# Mutating a nanobody against a Streptomyces DsbA family protein

The target was a DsbA family protein from Streptomyces, possibly a single domain of it. The site centred on a helical surface mixing hydrophobic and acidic side chains, next to a strand bearing arginines. The binder was a 118-residue nanobody. All structures and binding effects described here were computed, and none was measured.

Target sequence: MSDSTPAAPVVLDIWCDLECPDCHQALSDVRAVRARYGDRVEIRLRHFPLEKHKHAYAAAQAAEEATAQGQDWPYIEALLARTADLGRTGEPVLLDVARELDLDAEEFDTALIDGRHLLIVDADQAEGKAIGVTAT

Starting nanobody: QVQLQESGGGLVQAGGSLRLSCAASAALSEFLIIGWYRQAPGKERAAAAAAYGDGSTYAADSVKGRFTISRDNAKNTVYLQMNSLKPEDTAVYYCAAVLRRYPRTAYWGQGTQVTVSS

In silico complex, binder last:
Amino acid sequence: MSDSTPAAPVVLDIWCDLECPDCHQALSDVRAVRARYGDRVEIRLRHFPLEKHKHAYAAAQAAEEATAQGQDWPYIEALLARTADLGRTGEPVLLDVARELDLDAEEFDTALIDGRHLLIVDADQAEGKAIGVTAT
Amino acid sequence: QVQLQESGGGLVQAGGSLRLSCAASAALSEFLIIGWYRQAPGKERAAAAAAYGDGSTYAADSVKGRFTISRDNAKNTVYLQMNSLKPEDTAVYYCAAVLRRYPRTAYWGQGTQVTVSS
Repeated sequence: MSDSTPAAPVVLDIWCDLECPDCHQALSDVRAVRARYGDRVEIRLRHFPLEKHKHAYAAAQAAEEATAQGQDWPYIEALLARTADLGRTGEPVLLDVARELDLDAEEFDTALIDGRHLLIVDADQAEGKAIGVTAT
Repeated sequence: QVQLQESGGGLVQAGGSLRLSCAASAALSEFLIIGWYRQAPGKERAAAAAAYGDGSTYAADSVKGRFTISRDNAKNTVYLQMNSLKPEDTAVYYCAAVLRRYPRTAYWGQGTQVTVSS
């Protein structure tokens, strides 16, 4: 078989609060970077929930559950299109998005309650603070 | 693979104190974050206190001034000193950590019950 190993993609980290409408606006930049660089770049969403956003921590955990179910970016994009609904309504929006993507919404609810993804979200936020992230 | 083993939970009267221990199977310098998360009956799990790799610490507003996180690097152990305990502090307390080398993998202990009677 071929012995060639492609060069690893350059990793681009984007720190986002998923309740923040500015992060929805940034999706066009994400798409442009992907279109220009293709497989040469890997864009990773890193969580940076702001304390002023009541549902941002839950949204970050929901995005991690979507990642575990294999559909991280479709979930993230759908949720970011609904930041106003998330702010007004809260966690029911997280489950509605999961259902619209045919994900296991009962597992989303369980994951939010048992906090299985909370530590990853806290670790992302801590790393963002350490490198100087102050806003998304 | 990292193992985290909690100890020190139990029953205590309001106003009392407990010290939780979390023994890690790796050096504490290898963690990006290690700390204590708790889940009260009928509530979502939440952070109580945590230590970060840069030496800084966090404590939730509900426990500030009462809970102190500390570490013993020689024993690879993190402690949670809980003073002035209230019935609201009743929960299962979990030690949890993320390694710097594998920042997408969380390790959780099995939990230790803390019960504060009024």

Numbering runs sequentially along each chain, not by an antibody scheme. Mutations were always in the nanobody, and each design was built on and compared with the baseline, the best design up to that point.

Initially, the nanobody's Ile33, Tyr37, Ala96, Val98 and Ala106 surrounded target Leu119, while its framework Gln39 and Arg45 hydrogen-bonded to the target backbone.

## Ile33→Ala + Ala97→Val + Thr105→Ile

This design was predicted to boost binding greatly and became the baseline. In CDR1, Ile33 had rested against target Leu119, Asp122 and Ala123, whereas alanine kept only Leu119. CDR3 positions 97 and 105 still just grazed the helix. Elsewhere, the nanobody's Tyr52, Val98 and Tyr102 gained contacts with target Ala123, Ile120 and Arg44, respectively. A smaller residue 33 may have let the surfaces settle together, but no mutation was tested alone.

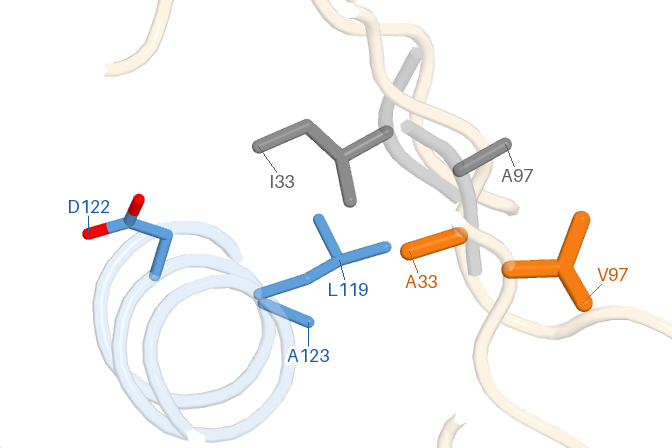
Ile33→Ala and Ala97→Val by target Leu119, Asp122 and Ala123, with old side chains gray, new ones orange and target residues blue. The close-ups each come from a single predicted structure, whose polar contacts are dashed; some don't hold up in repeat predictions, and the text doesn't count them.

## Gly35→Thr

Predicted affinity was far lower. Gly35 in CDR1 had lightly touched target Leu119, and with threonine no reliable binding arrangement emerged. A branched side chain probably did not fit there.

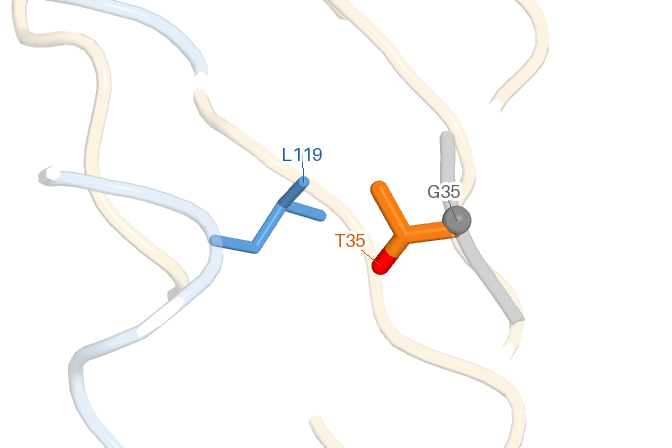
Gly35→Thr, overlaid on the earlier pose, by target Leu119.

## Ala33→Gly + Tyr52→Ser + Tyr102→Ile

Together these were predicted to be very harmful. Glycine loosened the contact with target Leu119. In CDR2, Ser52 touched target Asp122 instead of covering Ala123 and Ala126. Ile102 lost the tyrosine's contact with target Arg44 and its hydrogen bond to the Leu45 backbone. The nanobody shifted, plausibly because several supports went at once.

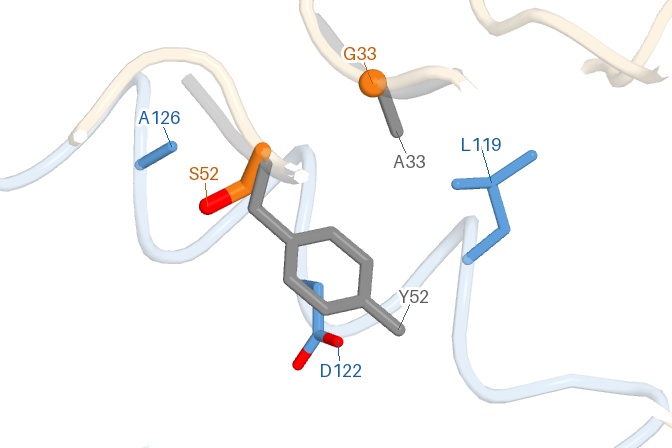
Tyr52→Ser and Ala33→Gly, with the old binder overlaid on the new pose, by target Leu119, Asp122 and Ala126.

## Tyr52→Asn + Pro103→His + Ile105→Arg

This combination was predicted to diminish binding sharply. Asn52 only brushed the target alanines that the ring had covered, His103 lost proline's contact with target Thr67, and Arg105 found no stable partner. As the nanobody moved, its Tyr102 also left the target strand.

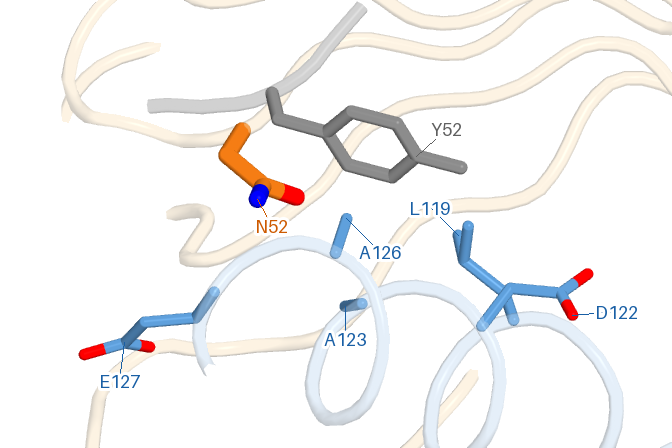
Tyr52→Asn by target Leu119, Asp122, Ala123, Ala126 and Glu127.

## Ala33→Tyr + Tyr102→Asp + Arg104→Asn

Predicted affinity fell steeply. Tyr33 reached beyond target Leu119 to Asp122, Ala123 and Ala126, but the nanobody shifted. Asp102 lost the strand contacts, and Asn104 had a looser hold than arginine on target Ile120. Extra contact at one position did not ensure a better overall fit.

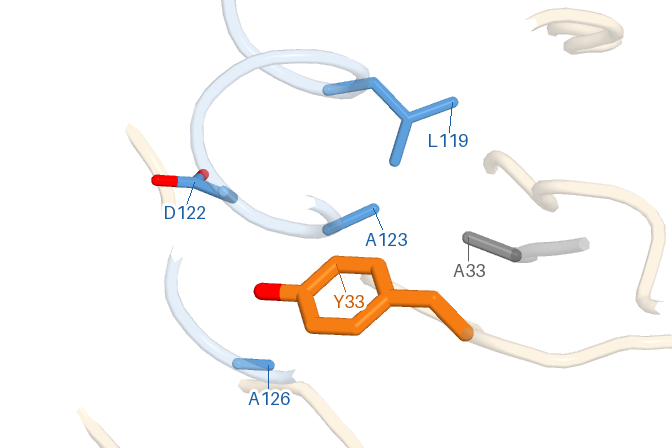
Ala33→Tyr by target Leu119, Asp122, Ala123 and Ala126.

## Gly35→Ala

This mutation was predicted to be very harmful. Alanine, like glycine, only skimmed target Leu119, yet the nanobody moved and lost its hydrogen bond to target Leu45 and its contact with Thr67. This pose apparently had little room for even a methyl group.

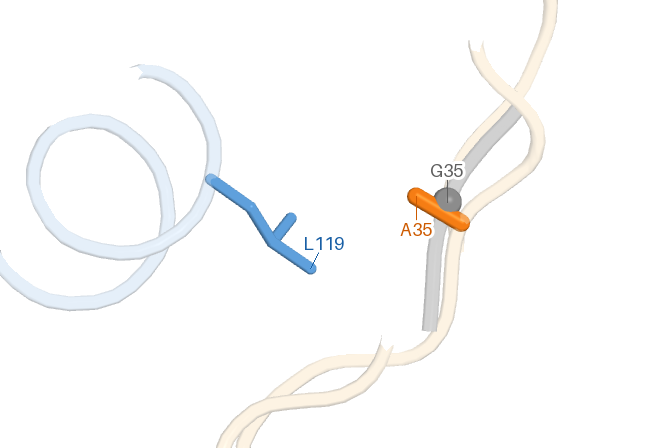
Gly35→Ala by target Leu119.

## Ile34→Phe + Ala96→Tyr + Tyr102→Asp

Binding was predicted to diminish greatly, and no convincing complex formed. Ile34 and Ala96 had both bordered target Leu119, so a new ring may have crowded it. The mutation at 102 also removed the ring that had met target Arg44.

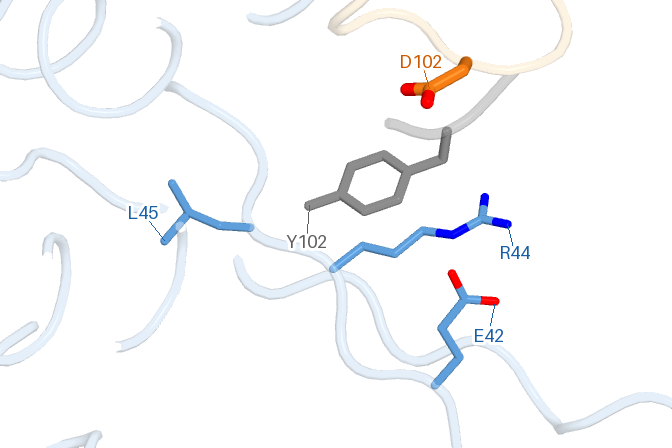
Tyr102→Asp, overlaid on the earlier pose, by target Glu42, Arg44 and Leu45.

## Tyr102→Phe

This mutation was predicted to be harmless but no improvement, so the baseline stood. Phenylalanine stayed against target Arg44 while losing the hydrogen bond to Leu45, suggesting that the hydroxyl was dispensable.

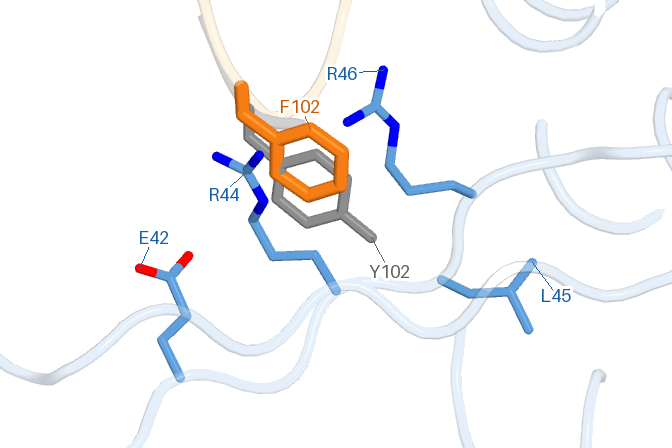
Tyr102→Phe by target Glu42, Arg44, Leu45 and Arg46.

## Leu32→Trp + Tyr102→Gln + Pro103→Leu

Predicted affinity was much lower. Trp32 reached target Glu127, where leucine had made no lasting contact, but Gln102 and Leu103 let go of the target strand and Thr67. The gain in CDR1 seemingly could not offset the losses in CDR3.

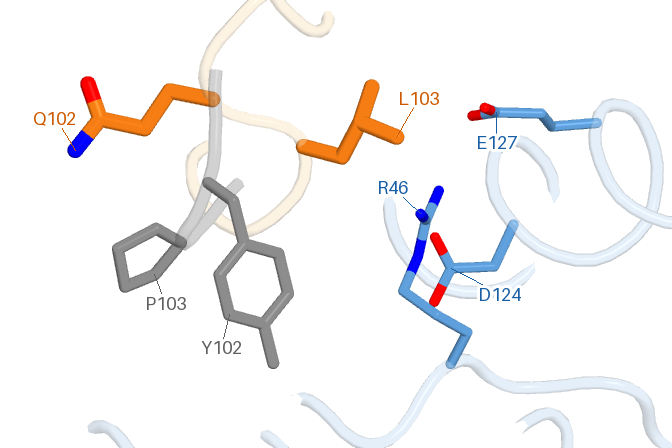
Tyr102→Gln and Pro103→Leu, with the old binder overlaid on the new pose, by target Arg46, Asp124 and Glu127.

## Tyr58→Thr + Tyr102→Phe + Arg104→Asp

These were predicted to be helpful, and all entered the baseline. Position 58 had no steady target contact either way, and Phe102 came off the strand. Asp104 only grazed target Ile120, but the change removed a positive charge near target Arg46. That relief may have helped, as may a restored hydrogen bond from nanobody Gln39 to target Ile113, though neither was isolated.

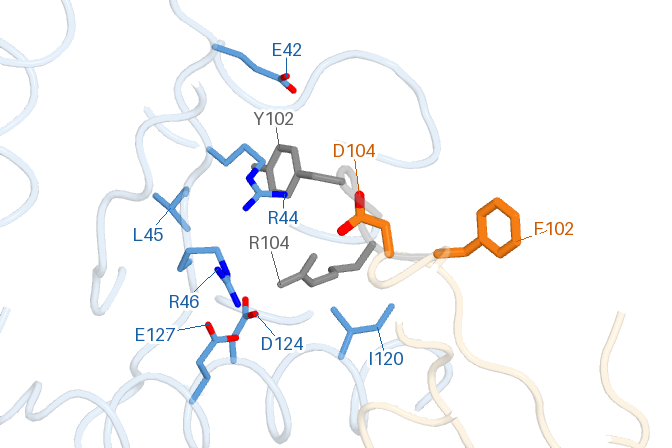
Arg104→Asp and Tyr102→Phe by target Arg44, Arg46, Ile120 and Asp124.

## Gly35→Ala + Tyr52→Arg + Ile105→Leu

Predicted affinity was essentially unchanged, and the baseline was kept. Ala35 pressed on target Leu119, Arg52 traded the target alanines for Tyr57 and a salt bridge with Asp122, and Leu105 lost a faint contact with Ile120. The nanobody bound in a different pose, which may explain why Ala35 was tolerated here.

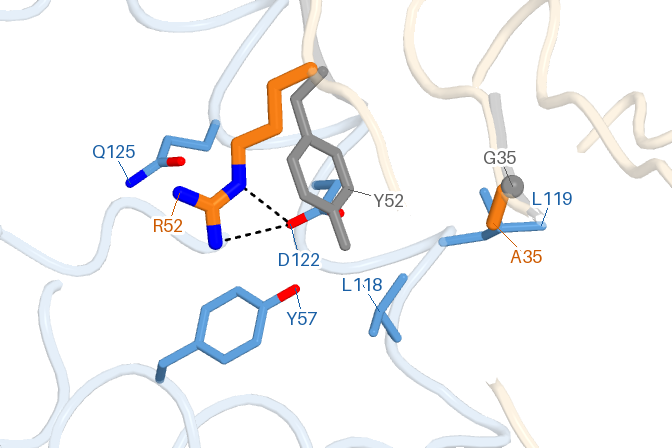
Tyr52→Arg and Gly35→Ala, with the old binder overlaid on the new pose, by target Tyr57, Leu119 and Asp122.

## Ala96→Phe

This was predicted to diminish binding severely. Ala96 had sat directly against target Leu119, and phenylalanine left no credible pose. As with the earlier tyrosine, the ring probably took up space that the leucine needed.

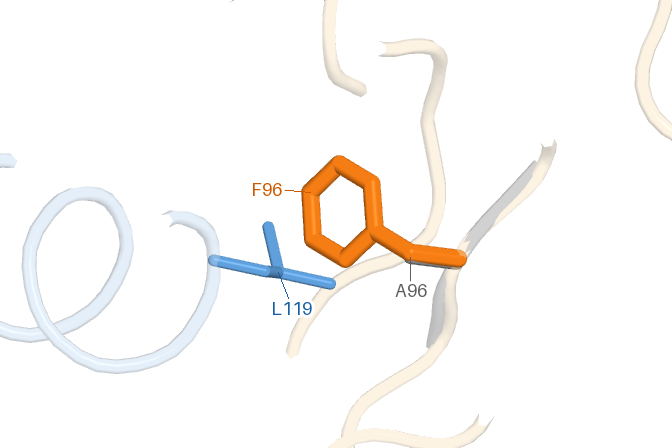
Ala96→Phe, overlaid on the earlier pose, by target Leu119.

## Asp104→Asn

This mutation was predicted to boost binding and was carried forward. Where aspartate had merely skimmed target Ile120, asparagine lay against it and hydrogen-bonded to Glu64. An amide can donate to a carboxylate that aspartate would repel. Nanobody Arg101 also formed a salt bridge with Glu64. The earlier design with Asn104 had perhaps been undone by its other mutations.

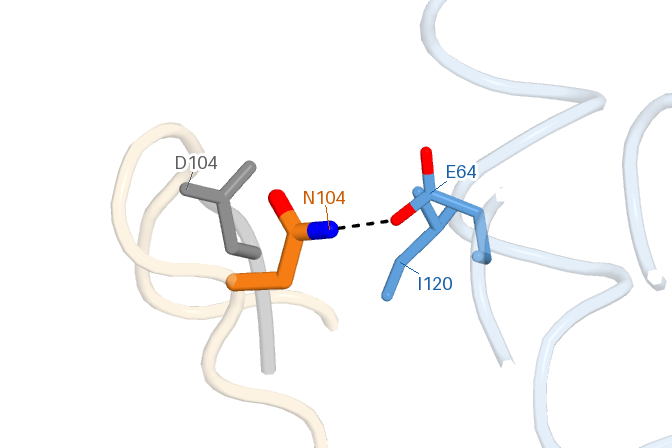
Asp104→Asn by target Glu64 and Ile120.

## Ile34→Phe

This was predicted to be harmless, with no gain, and was not kept. Both residues scarcely touched target Leu119, suggesting that side chain 34 pointed away from the interface.

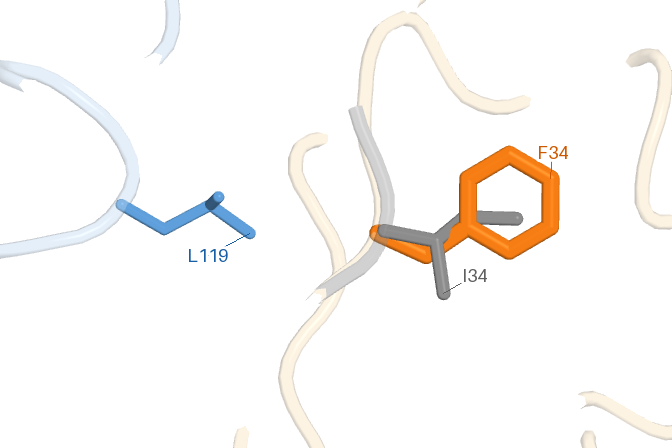
Ile34→Phe by target Leu119.

## Arg101→Tyr + Phe102→Gly + Asn104→His

Predicted affinity was lower. Tyr101 lost the salt bridges to target Glu64 and Asp124, and Gly102 lost the contacts that phenylalanine had by then made with target Arg44 and Arg46. His104 stayed on Ile120 and hydrogen-bonded to Asp124 instead of Glu64, apparently too little to compensate.

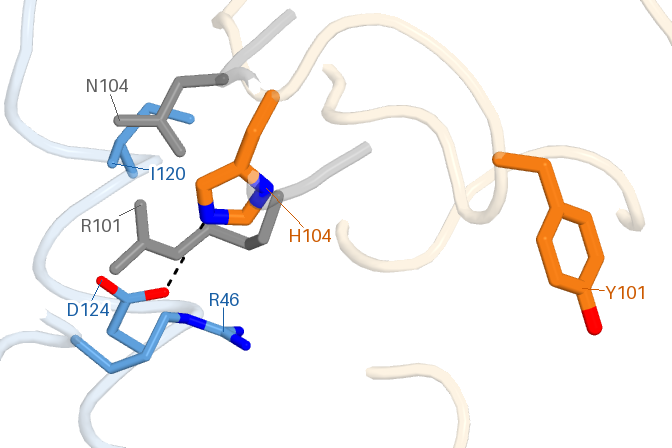
Arg101→Tyr and Asn104→His, with the old binder overlaid on the new pose, by target Arg46, Ile120 and Asp124.

## The final design and what the target favors

The best design carried Ile33→Ala + Tyr58→Thr + Ala97→Val + Tyr102→Phe + Arg104→Asn + Thr105→Ile. Its interface was modelled with confidence, and its predicted affinity was far higher than at the start.

Final nanobody: QVQLQESGGGLVQAGGSLRLSCAASAALSEFLAIGWYRQAPGKERAAAAAAYGDGSTTAADSVKGRFTISRDNAKNTVYLQMNSLKPEDTAVYYCAVVLRRFPNIAYWGQGTQVTVSS

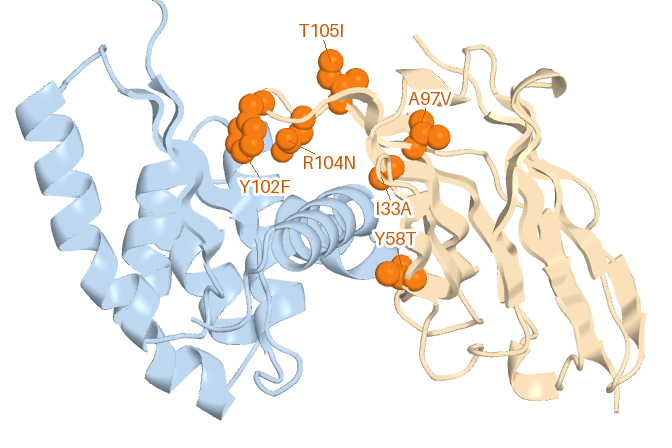
The final complex, with the target pale blue, the nanobody pale orange and side chains that differ from the start as orange spheres.

The predictions favored a snug hydrophobic cradle for target Leu119 and Ile120, made from the nanobody's small Ala33, Val98 and Ala106 alongside Tyr37, which also hydrogen-bonded to target Asp122. Nanobody Tyr52 covered target Ala123 and Ala126, while framework Gln39, Arg45 and Trp108 held the target backbone, although these framework residues were never varied.

In CDR3, the predictions favored Arg101 facing target Glu64 and Asp124, an aromatic ring at 102 by the target's arginines, and neutral asparagine over aspartate at 104. Above all, they argued against crowding target Leu119: in this pose, nanobody position 35 was best left as glycine and position 96 kept small.